# Reshaping a nanobody against a phosphopantetheine-binding protein

The target was a phosphopantetheine-binding protein from Streptomyces, or possibly one domain of it. Its site was a largely helical surface with neighbouring loops, where exposed leucines lay among charged side chains. All structures and binding effects described here were inferred by computation, and none was measured.

Target sequence: MNAIQDRVTTILTSKFGVKPEELQGDVVLADLRFDSLALLELALTFSEEFDIFVAHDELSIDHTVIDTVSLVEAKGVSA

Starting nanobody: QVQLVESGGGLVQAGGSLRLSCAASGRTSNIKLMGWFRQAPGKEREFVAVVYVRFDRLDYAHSVKGRFTISRDNAKNTVYLQMNSLKPEDTAVYYCAVLREDDSGRFQHYWGQGTQVTVSS

The two are predicted to dock like this:
Amino acid sequence: MNAIQDRVTTILTSKFGVKPEELQGDVVLADLRFDSLALLELALTFSEEFDIFVAHDELSIDHTVIDTVSLVEAKGVSA
Amino acid sequence: QVQLVESGGGLVQAGGSLRLSCAASGRTSNIKLMGWFRQAPGKEREFVAVVYVRFDRLDYAHSVKGRFTISRDNAKNTVYLQMNSLKPEDTAVYYCAVLREDDSGRFQHYWGQGTQVTVSS
């Protein structure tokens, strides 16, 4: 488990009301009740937390939580 | 609480232009986003455009890029949407949205009452 994944998990549980038991396997954001507004909030949170810019269309409700970690990593963020 | 007052909607012919505005008042500290969503009859509310306040960055739905321009007046807590080259498929109720972070770090969402934009062919 890497530090970026830990931070993303903390963001989801602390700011988005996701319960730890909901964060298993390849869970998708749609199954965590994300809608277009929540995606915008997540993009904002990633941008502020990791000092990067994530546009709204870089996230989708069909993405897994693991996909969102990969997105942050691809922006050049390192643990 | 944040109060949002929208204006500028109306009826316009295809190819025309409209400018929407939305003024935020009340508890406006820690506003993180200001922007616009829209909802056509029988459809879900969809994202149109946003200003990320801290980053001074703009973002647009693909369907409106190059035609719509969002801007913000920092002194007035007002966001504008300049809509050019309007198409009938832009017909919708346009909602101003504000995202604010409260003292506990949780997001609070505020919506305007909406303004109708109707684009006739």

Residues are numbered sequentially along each chain, without an antibody numbering scheme. In each trial, a script mutated the best binder so far, called the parent sequence.

## The rim of the interface

Trial 1 combined R57S and G105D. In the binder, Arg57 of CDR2 had rested against target Phe53, and Gly105 of CDR3 had made a backbone hydrogen bond to target Lys15. With both in place, the binder was predicted to match the parent sequence, which was kept. Both contacts survived, suggesting that neither needed the original side chain.

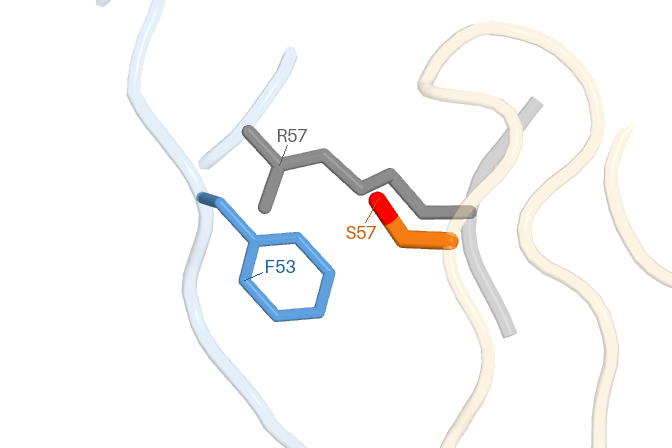
R57S beside target Phe53, with the old side chain gray, the new one orange and target residues blue. These views use one predicted model apiece and draw its polar contacts as dashes; the text goes by what most predictions agree on, which may be fewer bonds.

Trial 2 introduced G105I and F107I, replacing that glycine and a CDR3 phenylalanine that lay against target Glu41 and Leu44. Predicted engagement was essentially unchanged, and the parent stayed. Binder Ile105 only grazed target Lys15, while Ile107 retained target Glu41 alone. The aromatic ring seemed dispensable.

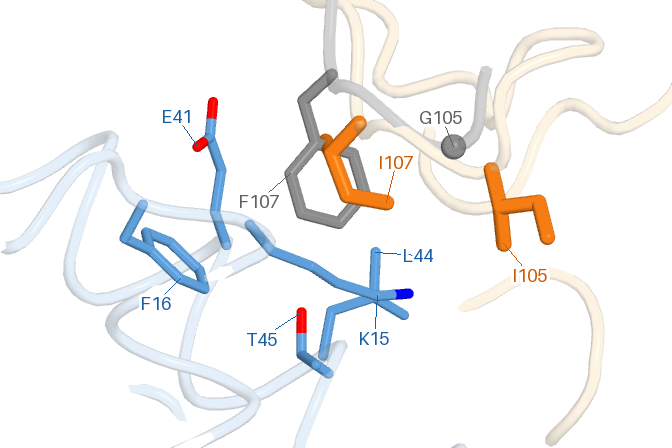
F107I and G105I near target Lys15, Glu41 and Leu44.

Trial 3 paired F55L with L99I. Binder Phe55 (CDR2) had touched target Ser47 and Glu48, and Leu99 (CDR3) had touched target Glu41 and Leu44. Modelled binding was about the same, so neither was adopted. Binder Leu55 now met target Leu44 and Glu48, and Ile99 met target Leu37 and Glu41. These conservative changes apparently traded one contact for another.

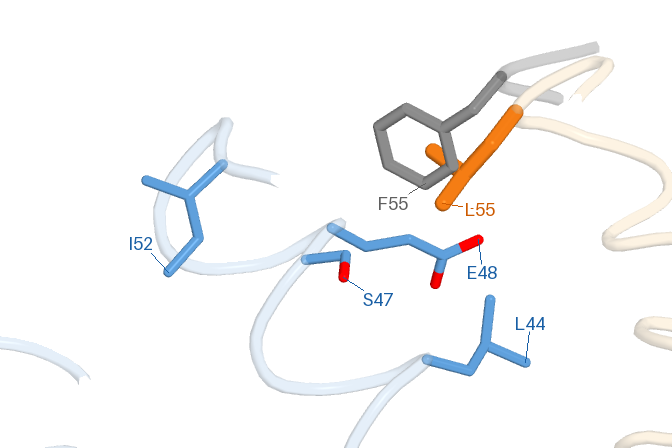
F55L near target Leu44, Ser47 and Glu48.

## The hydrophobic centre and its neighbours

Trial 4 made Y52N, L99P and G105E. Besides the CDR3 contacts just described, this altered binder Tyr52 of CDR2, which had covered target Leu40, Leu44 and Phe53. The predicted grip loosened, and the mutations were dropped. No reliable binding arrangement emerged. Asparagine offers little nonpolar surface and proline constrains the backbone, so either could have contributed.

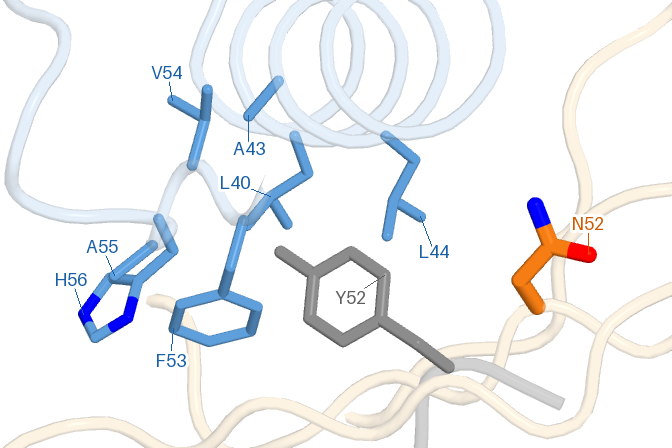
Y52N with target Leu40, Leu44 and Phe53.

Trial 5 joined G105V, at the binder's backbone link to target Lys15, with R106N, at a CDR3 arginine lacking a lasting target contact. The variant appeared to equal the parent in the models and was set aside. Binder Val105 kept the hydrogen bond and Asn106 found no steady partner, consistent with both side chains mattering little here.

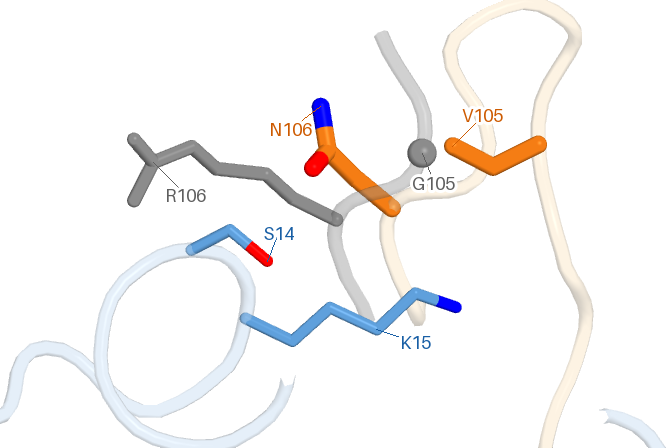
G105V and R106N near target Ser14 and Lys15.

Trial 6 tested Y52L, at the central tyrosine, with D59N. Binder Asp59 (CDR2) had touched target Ala55 and His56, hydrogen bonding to the histidine's side chain and backbone. The result was a loss in predicted engagement, leaving the parent in place. Binder Leu52 reached only target Leu44, and Asn59 merely brushed the loop. Reduced nonpolar coverage, the missing hydrogen bonds or both could explain the decline.

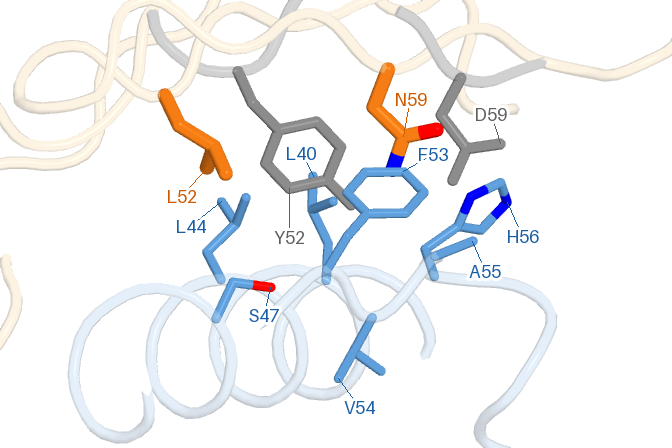
Y52L and D59N with target Leu40, Leu44, Phe53 and His56.

Trial 7 combined D59L, E101D and F107L. These binder positions had respectively hydrogen bonded to target His56, formed a salt bridge with Lys15, and contacted Glu41 and Leu44. On balance, computed binding was unaffected, and the parent stood. Binder Leu59 settled against target Phe53 and Ala55, Leu107 kept target Glu41, and the shorter Asp101 lost its bridge. New packing, and a hydrogen bond from binder Arg54 to the backbone of target Glu48, may have offset the losses.

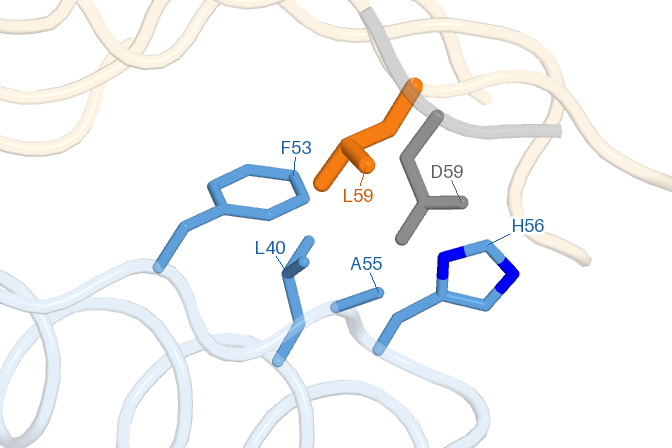
D59L beside target Phe53, Ala55 and His56.

## CDR1 and the helix face

Trial 8 introduced K32W, R54Y and L99H. Binder Lys32 (CDR1) had touched target Leu44 and formed a salt bridge with target Glu48, which binder Arg54 (CDR2) only skimmed. Binder Leu99 had lain on target Glu41 and Leu44. The modelled grip weakened sharply, and the set was discarded. The complex could not be placed with confidence. Crowding by three rings, or the removal of positive charges near an acidic surface, might have been responsible.

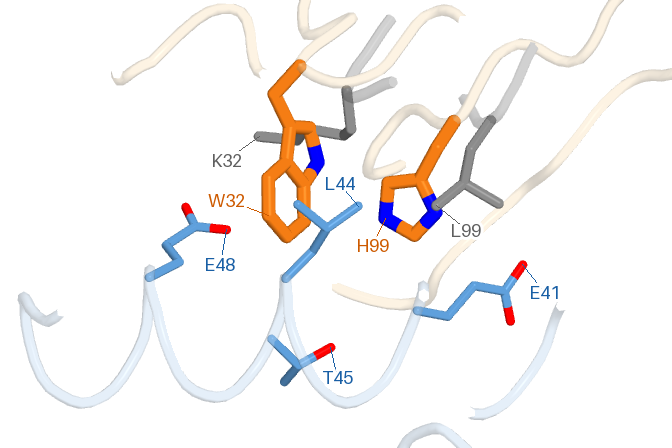
K32W and L99H near target Glu41, Leu44 and Glu48.

Trial 9 made L33K and R54S, replacing a CDR1 leucine that sat on target Leu40 and Leu44 and the arginine near target Glu48. The binder was predicted to fall far short of the parent, which was retained. Again, no dependable arrangement emerged. Pressing a lysine's charge against leucines was a plausible cost, although its effect was not separated from that of R54S.

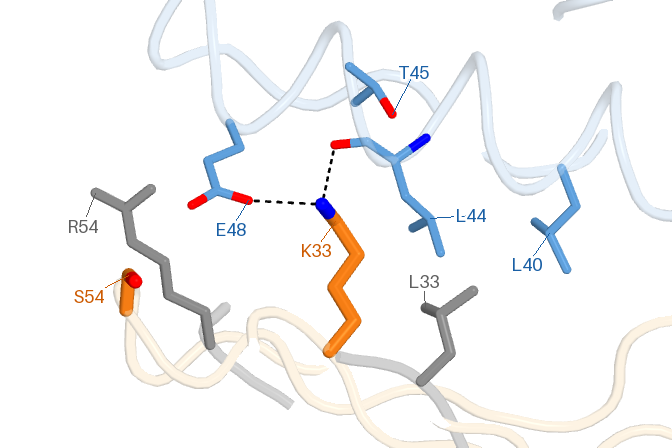
L33K and R54S with target Leu40, Leu44 and Glu48.

## CDR2 and CDR3 across the helix

Trial 10 paired Y52W with F55N. The binder's tyrosine had covered target Leu40, Leu44 and Phe53, and its phenylalanine target Ser47 and Glu48. Expected engagement hardly changed, so the parent remained. Binder Trp52 touched target Leu44, Ser47 and Phe53, while Asn55 had no stable contact. Any benefit from the larger ring may have been cancelled by that loss.

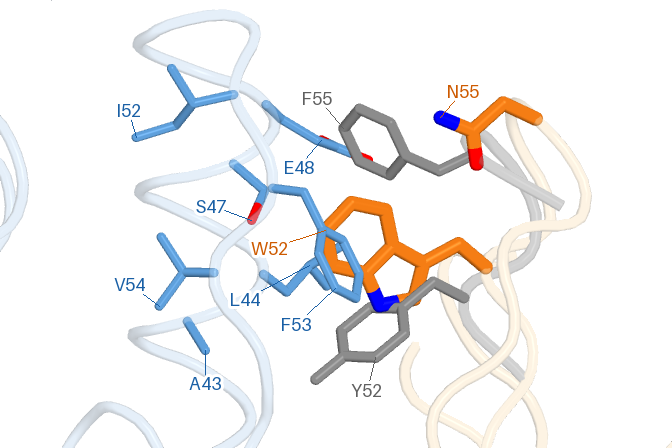
Y52W and F55N near target Leu44, Ser47, Glu48 and Phe53.

Trial 11 combined Y52W with F107S, replacing the same tyrosine and the binder ring that faced target Glu41 and Leu44. Predicted binding improved greatly, and this variant became the parent sequence. Binder Trp52 spanned target Leu40, Leu44, Phe53 and His56, and Ser107 hydrogen bonded to target Glu41. Binder Phe37 and Ala97 also gained contacts with target Ser36 and Leu37, respectively. A hydroxyl probably suited the carboxylate better than the earlier nonpolar residues had, though neither mutation was tested alone.

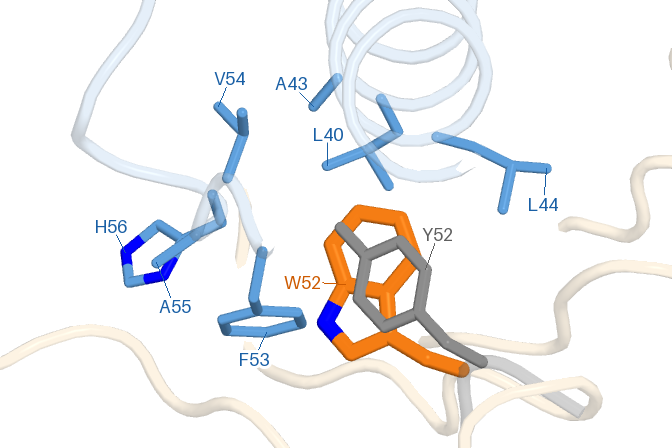
Y52W with target Leu40, Leu44, Phe53 and His56.

Trial 12 introduced F55R and D59R. In the new parent, Phe55 touched target Leu44 and Ser47, while Asp59 hydrogen bonded to target His56. The computed grip slackened, and the pair was not kept. Binder Arg55 formed a salt bridge with target Glu48, and Arg59 lay along target Leu44 and Phe53, hydrogen bonding to the Val54 backbone. However, binder Leu33 and Trp52 both left target Leu40, which may have outweighed those gains.

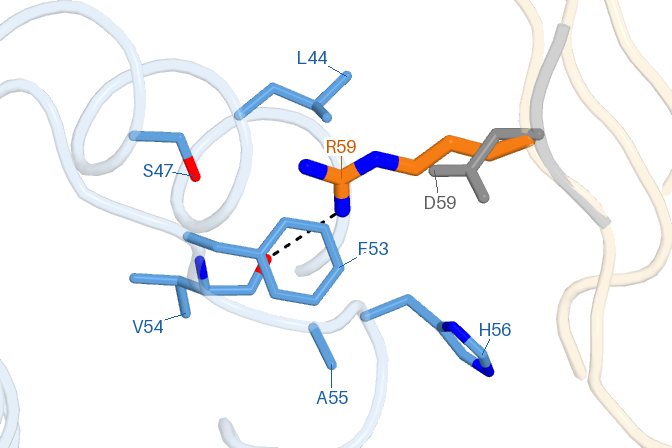
D59R near target Leu44, Phe53, Val54 and His56, with the old binder overlaid on the new pose.

Trial 13 paired D59R, again replacing the partner of target His56, with L99I, at a binder leucine now touching only target Glu41. The variant was predicted to outbind the parent and replaced it. The binder shifted position. Its Arg59 lay on target Leu44 and Phe53 and hydrogen bonded to target Ser47 and the Val54 backbone, while its Ile99 added target Leu37. Binder Lys32 switched its salt bridge to target Glu41, despite approaching the like-charged Lys15, and binder Trp52 hydrogen bonded to target Glu48. Both mutations had appeared before without a gain, so the benefit probably depended on their context.

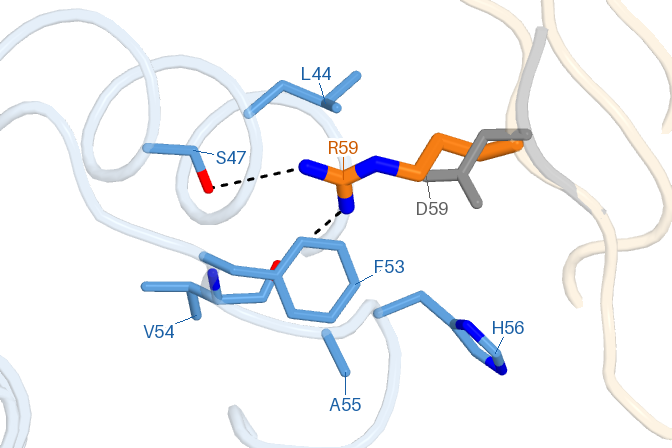
D59R near target Leu44, Ser47, Phe53 and Val54, with the old binder overlaid on the new pose.

## Polar contacts around the helix

Trial 14 made R54P, F55R and R57I. Binder Arg54 had by now formed a salt bridge with target Glu48, Phe55 leaned on that same residue, and Arg57 had no steady partner. Predicted engagement improved, and all three were carried forward. Binder Pro54 and Arg55 scarcely reached target Glu48, and Ile57 remained unengaged, so the contacts did not explain the gain. Proline might have stiffened CDR2.

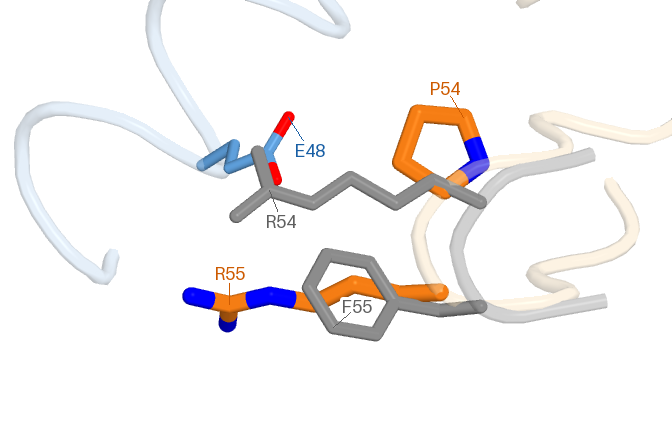
F55R and R54P beside target Glu48.

Trial 15 tested G105H and S107Q. Binder Gly105 had grazed target Ser14 and Lys15, while Ser107 hydrogen bonded to target Glu41 and, backbone to backbone, to Lys15. Modelled binding was poorer, and the parent was kept. Binder His105 remained peripheral. Binder Gln107 kept the backbone bond and touched both partners, but lost the hydrogen bond to target Glu41, and binder Lys32 lost its salt bridge there. The longer side chain may have disturbed this polar network.

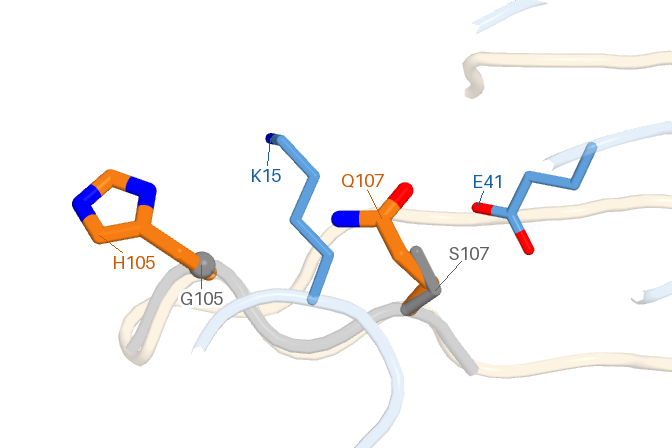
S107Q and G105H near target Lys15 and Glu41.

Trial 16 combined R55K, R59Q and S107A. Binder Arg55 had skimmed target Glu48, Arg59 had engaged target Leu44, Ser47, Phe53 and Val54, and Ser107 had bonded to target Lys15 and Glu41. The predicted grip loosened greatly, and the set was rejected. Binder Lys55 stayed marginal, and Gln59 exchanged target Leu44 and Ser47 for Ala55 and His56. Binder Ala107 kept only its backbone bond, and Lys32 again lost its bridge. Weaker pairing with target Glu41 was a likely contributor, though the change at position 59 could also have mattered.

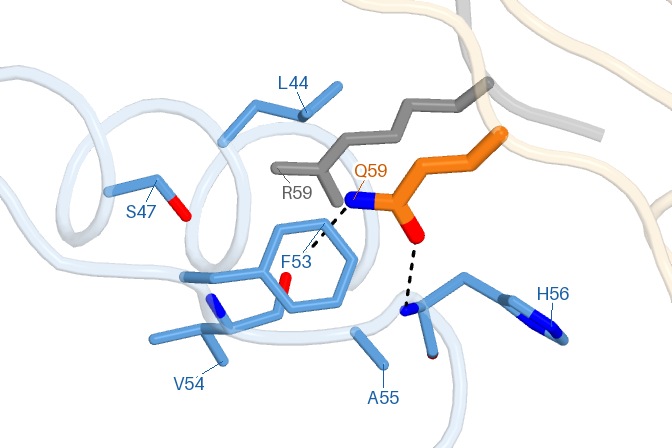
R59Q with target Leu44, Ser47, Phe53, Val54 and His56.

## The interface as a whole

The best design came from trial 14 and carried Y52W, R54P, F55R, R57I, D59R, L99I and F107S. It was predicted to bind far better than the starting nanobody, with a confidently modelled interface.

Final sequence: QVQLVESGGGLVQAGGSLRLSCAASGRTSNIKLMGWFRQAPGKEREFVAVVWVPRDILRYAHSVKGRFTISRDNAKNTVYLQMNSLKPEDTAVYYCAVIREDDSGRSQHYWGQGTQVTVSS

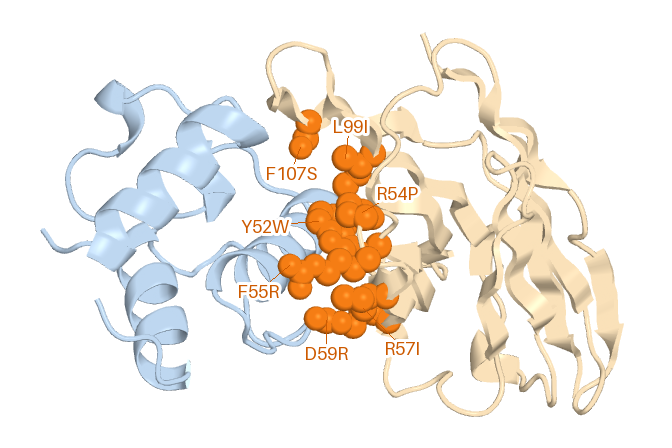
The final complex, with the target pale blue, the binder pale orange and side chains differing from the start as orange spheres.

The predictions favoured nonpolar cover for the target's leucines. Binder Phe37, Phe47 and Val50 covered target Leu40, while binder Phe37, Ala97, Ile99, His109 and Trp111 surrounded target Leu37. Beside target Leu44, they favoured a large aromatic at binder position 52 and, together with Ile99, an arginine at 59 that could both pack and hydrogen bond. Target Glu41 was best met by a positive charge at binder position 32, a small hydroxyl at 107 and a hydrogen-bonding histidine at 109, while binder Glu101 paired with target Lys15.

Binder positions 55, 57 and 105 appeared more tolerant. Although mutations were always tested in groups, the predictions argued against smaller residues at binder position 52, bulk at 32, charge at 33, proline or histidine at 99, and disruption of the polar network around target Glu41.